Editing a nanobody against a winged helix-turn-helix protein

Our target is a winged helix-turn-helix domain-containing protein, with this sequence: MSTNTKNQTNRILRYLRSGRGITPMSALTRFKCMRLAARIEELRDAGIRIHSRMMNRGGKRFACYSLA

The starting nanobody, numbered sequentially rather than by an antibody scheme, is: QVQLQESGGGLVQAGGSLRLSCAASGSIEEVNSEGWYRQAPGKQRELVAAIILEEINIYANSVKGRFTISRDNAANTVYLQMNSLKPEDTAVYYCNVRLRRGGSKVQEYWGQGTQVTVSS

Structure prediction before any mutation:
Amino acid sequence: MSTNTKNQTNRILRYLRSGRGITPMSALTRFKCMRLAARIEELRDAGIRIHSRMMNRGGKRFACYSLA
Amino acid sequence: QVQLQESGGGLVQAGGSLRLSCAASGSIEEVNSEGWYRQAPGKQRELVAAIILEEINIYANSVKGRFTISRDNAANTVYLQMNSLKPEDTAVYYCNVRLRRGGSKVQEYWGQGTQVTVSS
């Protein structure tokens, strides 16, 4: 895992630990993260329990992730 | 293959301190997490402290401010400094390492466990 990707994943972890959920759009705008699901998988690999909820907005479905 | 050797457990009075060590043998690449879990009799194993992606330290709420996780890279060893111990900290403590090899499945390694007993 590259240093840049590791930095994104840890920034996302810090964000989730603040009590907020994260979506693909907010990950992109906040952390320049284009592959949120991959970053979430890395956190789950590290043993972080992450709940996912499917959202539907305007006929489009996307995940929202939060700490379990 | 990774092998984990724990040490530093024992019997201590409430208010005392212990330092647990987990020495890893073998090559560790791309570590996802390393840390400590504990299991008291009749309870499920629970996370105590971990270092996530070599940078972020996390702690169970019950140990925040009392326990500190750290790593000595040269010795390939992870430590858990346990201060202000309480009888509720009595458990078997297990070292855990999670890593991904070559983009395949996450592999998880556990030590044998070391007993920590805190008397009142």

The structures and binding effects are all model predictions, so experiments might tell a different story.

We begin with Arg98Tyr, in the nanobody's CDR3 loop, and the predicted effect is strongly negative. The arginine hydrogen-bonds to the backbone of target Asp45 and lies against Ala46 and Gly47, where a target helix ends. With tyrosine, the model cannot place the nanobody reliably. The end of a helix exposes carbonyl oxygens, which probably suit a long, positive hydrogen-bond donor better than a rigid ring. The starting sequence remains our working design.

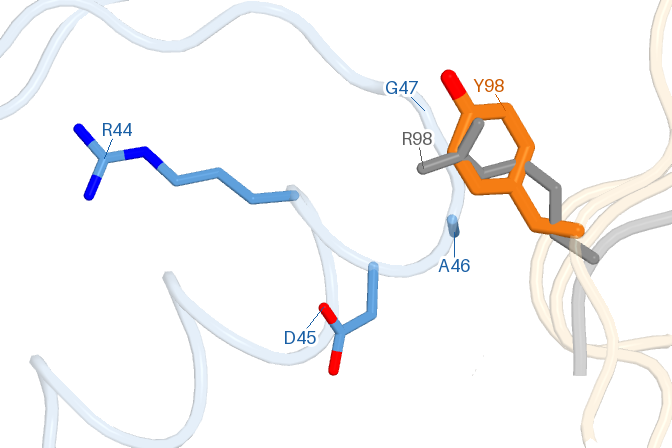
Arg98Tyr beside target Arg44 through Gly47, with the old side chain in gray, the new one in orange and target residues in blue. Dashes in these pictures mark polar contacts in a single prediction; the description keeps to bonds found in a majority of the models.

Round two combines Glu30Asp and Asn32Tyr in CDR1 with Ile56Val in CDR2, and predicted affinity is higher. Tyr32 keeps the asparagine's contacts with target Asp45 and Ala46 and also reaches Glu42. Val56 covers target Asn10, Leu13 and Arg14 as isoleucine did, while the shorter Asp30 loses a hydrogen bond to the backbone of target Met1. Target Asn10 trades a hydrogen bond with binder Glu55 for one with the backbone of binder Leu53, and binder Arg100 loses its salt bridge to target Asp45. The tyrosine's broader coverage may explain the gain, but we cannot separate the edits. All three carry forward.

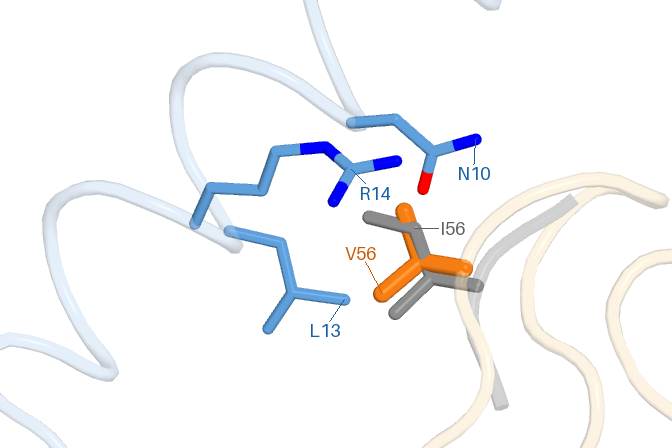
Ile56Val with target Asn10, Leu13 and Arg14.

Next come Ser33Ala in CDR1 and Leu53Phe and Glu54Gly in CDR2, a set predicted to be highly deleterious. Ala33 still touches target Ala46 but has no hydroxyl to bond to its backbone, and Gly54 gives up the salt bridge to target Lys6. Phe53 reaches target Glu42 and Ala46, while losing Lys6 and the backbone hydrogen bond to Asn10. Binder Ile52 also slips off target Ala46. The lost polar contacts plausibly outweigh the new packing, and we keep none of these edits.

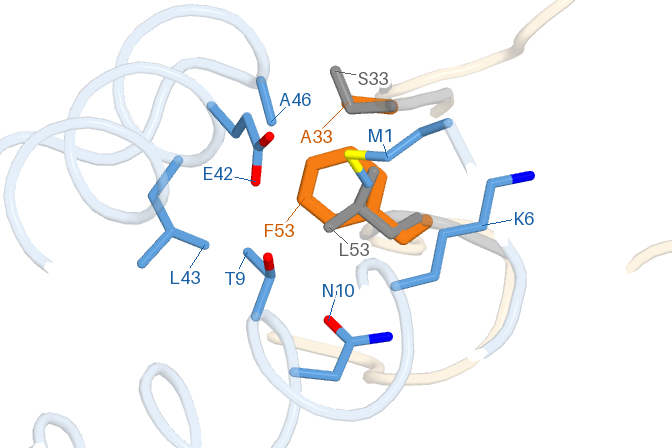
Leu53Phe and Ser33Ala among target residues including Thr9, Asn10, Glu42 and Ala46.

In round four, Ile58Glu in CDR2 gives lower predicted affinity. Isoleucine rests against target Arg17, and glutamate keeps that contact while adding a salt bridge. The backbone of binder Asn57 also gains a hydrogen bond to that arginine, and binder Tyr32 picks up target Met1. These gains do not explain the loss. Perhaps an exposed charge pair fails to repay the cost of shedding water. Ile58 stays.

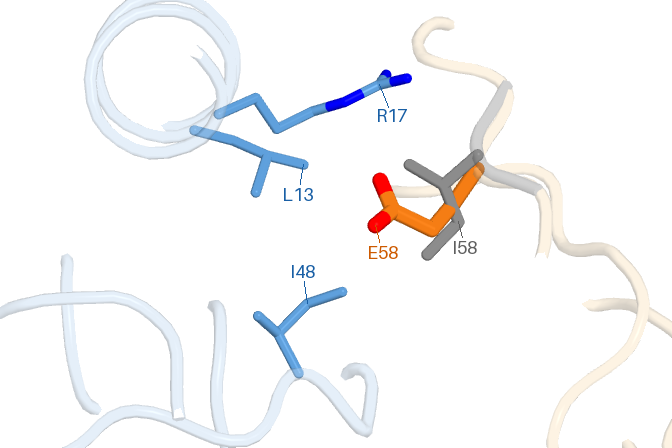
Ile58Glu near target Leu13, Arg17 and Ile48.

Round five tries Arg100Phe in CDR3, with a strongly negative predicted effect. In the working design this arginine only grazes target Met1, yet the phenylalanine variant has no dependable bound arrangement. So small a contact cannot account for that. In the starting design Arg100 pairs with target Glu41 and Asp45, so attraction to that acidic patch may still matter. We retain the arginine.

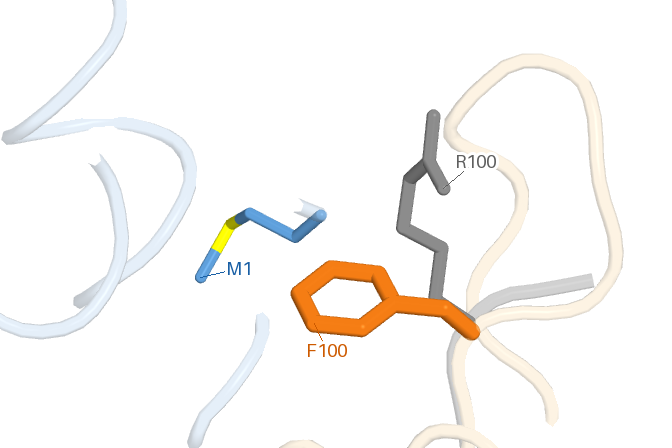
Arg100Phe, overlaid on the earlier design's pose, with target Met1.

Round six makes the CDR1 edit Glu29Phe, which is predicted to be beneficial. Neither side chain holds a steady contact with the target, and the one change elsewhere is that binder Ile52 leaves target Ala46, so the contacts offer no explanation. An effect on the loop's shape or charge is conceivable. Phe29 joins the working design.

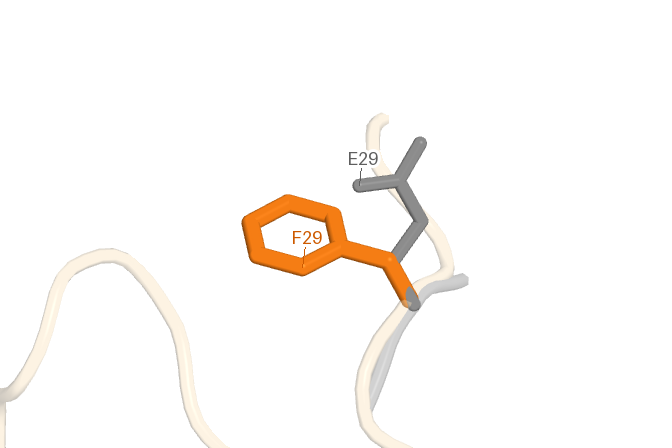
Glu29Phe, with no target residue near enough to draw.

Now we take Tyr32Lys, Leu53Ile and Glu55Ile together, and predicted affinity is much lower. Lys32 keeps target Asp45 and Ala46 but loses Met1 and Glu42. Ile53 shifts toward target Lys6 and Glu42 and loses its backbone hydrogen bond to Asn10. Ile55 touches target Lys6, Asn7 and Asn10 in place of the salt bridge to Arg14.

Elsewhere, binder Asp30 loses a hydrogen bond to target Met1, and binder Val56 leaves target Arg14. Binder Arg98 and Arg100 gain polar contacts with target Asp45, and the latter with Glu41 too, but these apparently cannot compensate. The set is dropped.

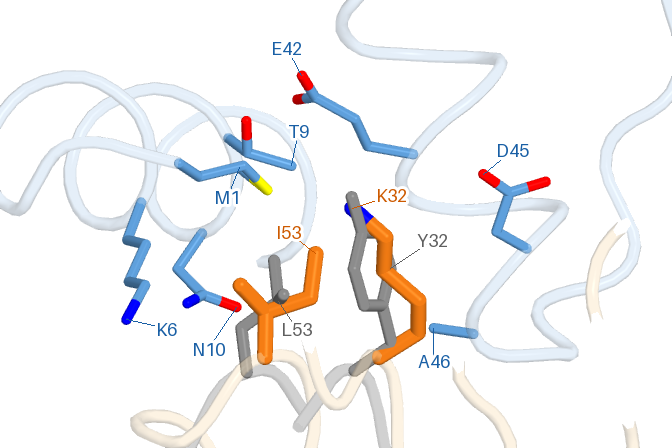
Leu53Ile and Tyr32Lys with target residues including Lys6, Asn10, Glu42 and Asp45.

Round eight brings Leu53Phe, Glu54Asp and Asn57Ile in CDR2, plus Ser104Gly in CDR3. The predicted effect is positive. Phe53 keeps the leucine's contacts with target Met1, Thr9 and Asn10, including the backbone hydrogen bond, and adds Lys6, Glu42, Leu43 and Ala46, so it spans two target helices. Asp54 preserves the salt bridge to target Lys6. Binder position 57 only brushes target Arg17 either way, and position 104 has no lasting contact.

Recall that the same phenylalanine appears in round three, where the binder's Ser33 hydroxyl and the acid at 54 are removed. A reasonable inference is that the ring helps when those polar contacts survive, although no variant tests it alone. All four edits enter the working design.

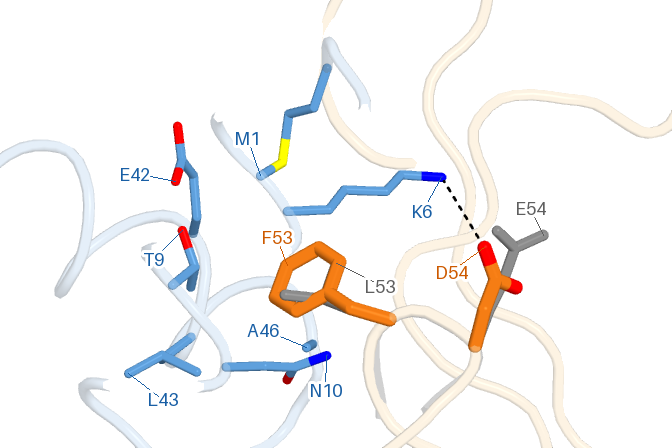
Leu53Phe and Glu54Asp with target residues including Lys6, Asn10, Glu42 and Leu43.

Ile52Asn, the CDR2 edit of round nine, is predicted to be severely deleterious. Isoleucine sits against target Leu13 and Ile48 while its backbone hydrogen-bonds to Asn10. With asparagine, no convincing complex emerges. The two side chains are similar in size, so the likely problem is a polar amide facing a hydrophobic patch that offers it no partners. We keep Ile52.

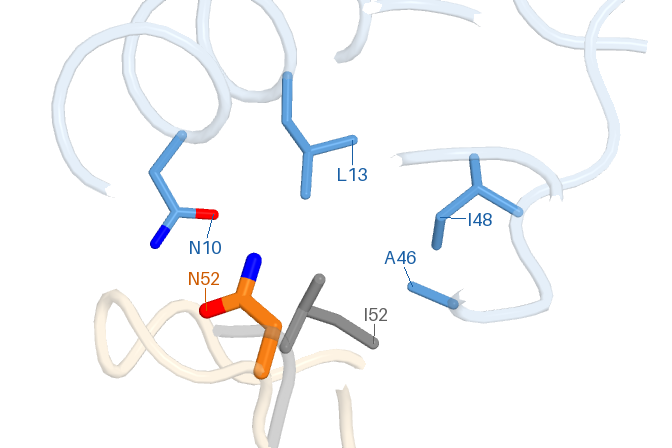
Ile52Asn, superimposed on the earlier pose, with target Asn10, Leu13, Ala46 and Ile48.

Round ten returns to CDR3 with Arg98Thr, and predicted affinity is far lower. In the working design the arginine hydrogen-bonds to the backbone of target Ala46 and lies along Ala46 and Gly47. Threonine scarcely reaches target Asp45, and binder Tyr32 loses target Glu42. Threonine can donate a hydrogen bond, but it is uncharged and probably too short to serve this helix end. The edit is discarded.

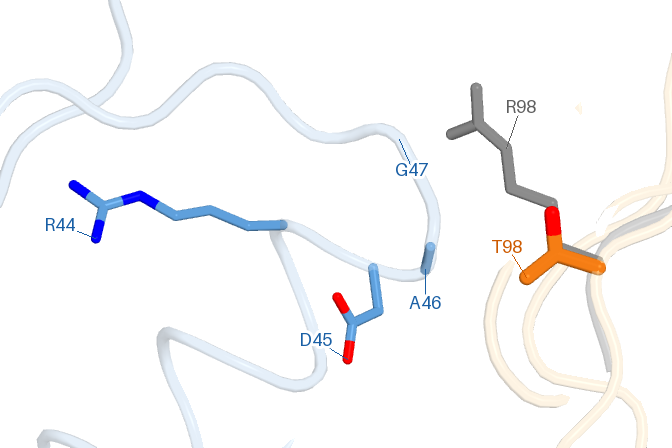
Arg98Thr beside target Arg44, Asp45, Ala46 and Gly47.

For Asp30Asn, Arg98Gly and Val106Ile, in round eleven, the predicted effect is large and negative. Beforehand, Asp30 bonds to the backbone of target Met1, Arg98 to that of target Ala46, and Val106 in CDR3 leans on target Asp45. Afterward, the nanobody's placement is too uncertain to read contacts. The earlier single edits make the missing arginine our main suspect, though the other two changes may contribute. None is kept.

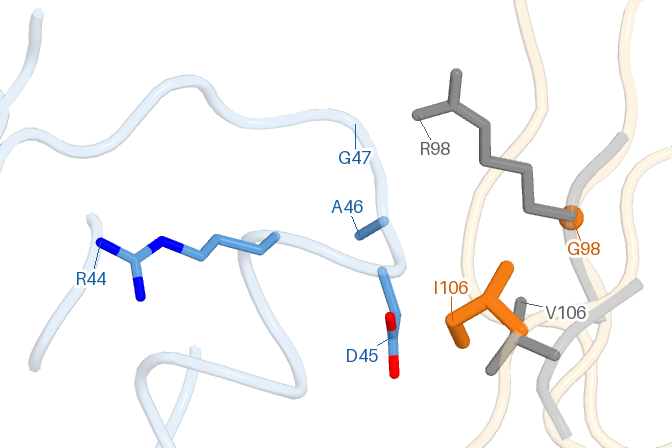
Arg98Gly and Val106Ile, laid over the earlier pose, with target Arg44 through Gly47.

Round twelve groups Glu55Asp, Ile58Trp and Arg98Tyr, and predicted affinity falls steeply. The edits shorten the acid that pairs with target Arg14, enlarge the side chain against target Arg17, and replace the arginine at target Ala46. The model settles on no trustworthy complex. Arg98Tyr alone does the same in round one, so we learn little about the other two edits. The working design stands.

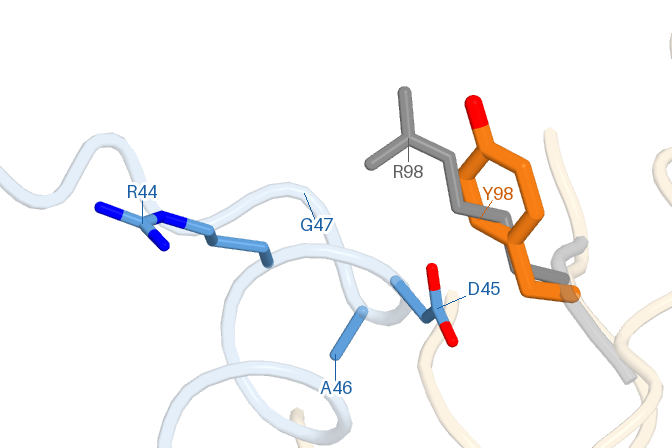
Arg98Tyr, placed on the earlier pose, next to target Arg44 through Gly47.

Then we have Tyr32Phe, Phe53Ile, Arg98Glu and Arg100Lys, together predicted to be strongly deleterious. The binder loses the Tyr32 hydroxyl, the ring at 53 that spans two target helices, and the arginine that bonds to target Ala46. Position 100, with only a glancing contact on target Met1, stays positive. No reliable pose remains to inspect, but glutamate at 98 should be a poor partner for backbone carbonyls. We leave all four behind.

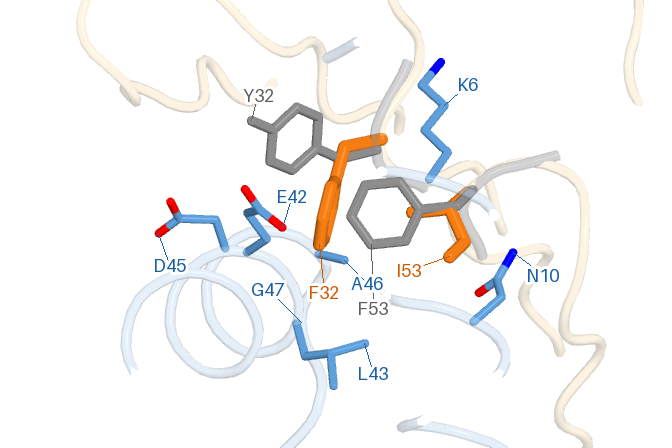
Phe53Ile and Tyr32Phe, overlaid on the earlier pose, with target residues including Asn10, Glu42, Asp45 and Ala46.

With Ile52His, in round fourteen, predicted affinity is much lower. Where isoleucine nestles against target Leu13 and Ile48, histidine leaves the model unsure how the proteins meet. Asparagine and histidine differ in shape but are both polar, which supports the idea that this patch prefers a hydrocarbon side chain. Isoleucine remains.

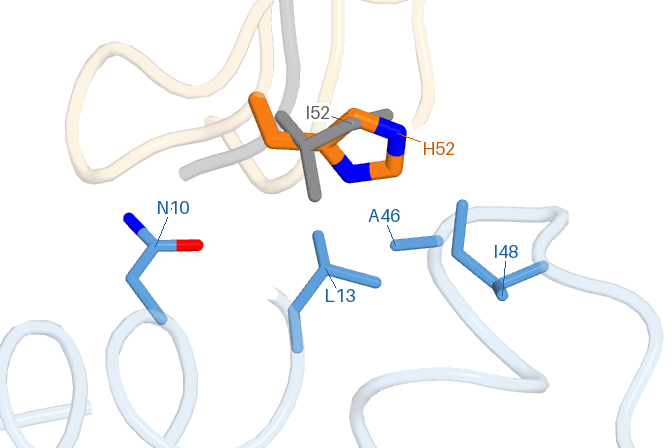
Ile52His, superimposed on the earlier pose, among target Asn10, Leu13, Ala46 and Ile48.

Round fifteen makes Val31Glu in CDR1 with Glu55His, Val56Tyr and Ile58Trp in CDR2, and the predicted effect is sharply negative. His55 loses both the packing and the salt bridge with target Arg14 and merely skims Asn10. Tyr56 and Trp58 touch the same target residues as their smaller predecessors, and position 31 stays at the fringe of target Lys6. Binder framework Lys64 also comes close to target Arg17, a like charge. Poorer electrostatics, with no new partners for the added bulk, may be responsible. The set is not adopted.

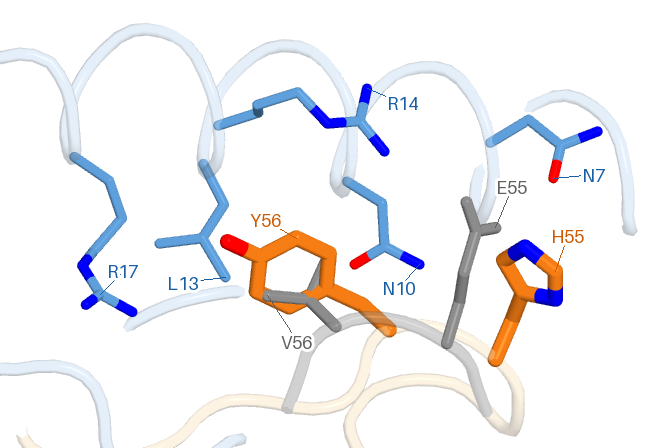
Val56Tyr and Glu55His with target Asn7, Asn10, Leu13, Arg14 and Arg17.

The CDR2 edits of round sixteen, Phe53Ser, Val56Ile and Ile57Pro, are predicted to be very deleterious. Serine removes the ring that reaches from target Lys6 across to Leu43, and proline constrains the backbone near target Arg17. The variant cannot be positioned with confidence. Either change is a likelier cause than Ile56, which restores the starting residue against target Asn10, Leu13 and Arg14. The working design is unchanged.

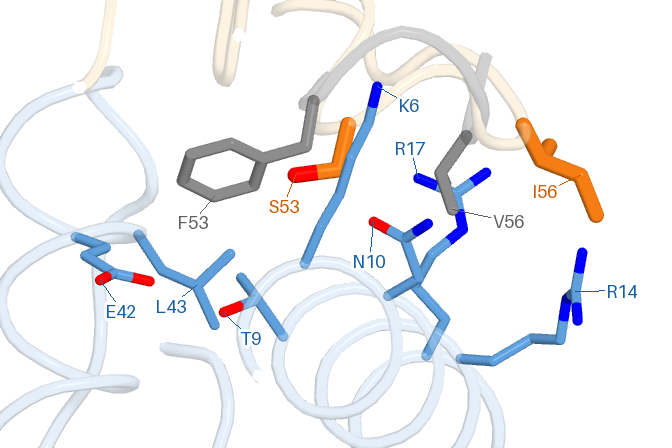
Phe53Ser and Val56Ile with target residues including Lys6, Asn10, Arg14 and Leu43.

Round seventeen introduces Val31Lys, Asp54Thr and Ile58Arg, and predicted affinity is far lower. Val31 sits at the edge of target Lys6, Asp54 forms a salt bridge with that lysine, and Ile58 rests on target Arg17. The edits thus remove an acid and add two positive charges opposite a positive surface. Repulsion is a plausible reading, though we have no credible complex in which to check it. These edits are set aside.

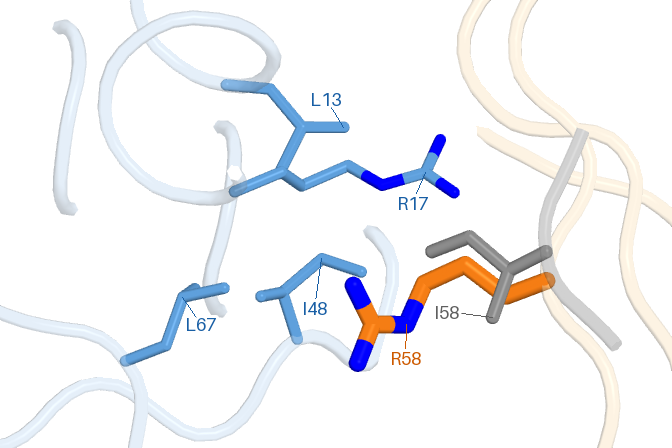
Ile58Arg near target Leu13, Arg17, Ile48 and Leu67.

The best design overall is therefore the one from round eight, carrying Glu29Phe, Glu30Asp, Asn32Tyr, Leu53Phe, Glu54Asp, Ile56Val, Asn57Ile and Ser104Gly. Its predicted affinity is much higher than the starting nanobody's, and its interface is modelled with confidence.

Here is its sequence: QVQLQESGGGLVQAGGSLRLSCAASGSIFDVYSEGWYRQAPGKQRELVAAIIFDEVIIYANSVKGRFTISRDNAANTVYLQMNSLKPEDTAVYYCNVRLRRGGGKVQEYWGQGTQVTVSS

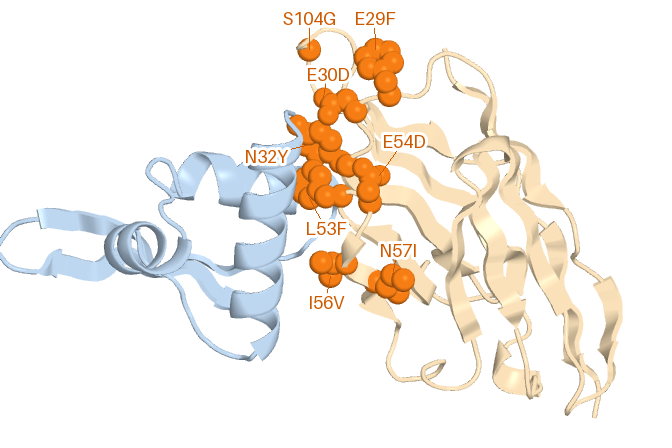
The final complex, with the target pale blue, the binder pale orange and side chains that differ from the start as orange spheres.

So what does this target want from a binder? The predictions favor a hydrophobic center in CDR2, with Ile52 on target Leu13 and Ile48, Phe53 bridging the two helices, and aliphatic side chains at 56 and 58. Around it they favor acids at binder positions 54 and 55, facing target Lys6 and Arg14. At the helix end around target Ala46, they favor backbone hydrogen bonds from binder Arg98 and Ser33, with Tyr32 and Val106 packed alongside. Single edits support binder Ile52, Ile58 and Arg98, as well as Phe29 and Arg100, whose roles the contacts leave unclear. The other preferences rest on combined edits and are less certain.

The predictions argue against polar residues at binder position 52, replacing Arg98, stripping the CDR2 acids, and putting positive charge opposite the target's basic helix. And as Ile58Glu reminds us, an extra salt bridge does not by itself raise predicted affinity.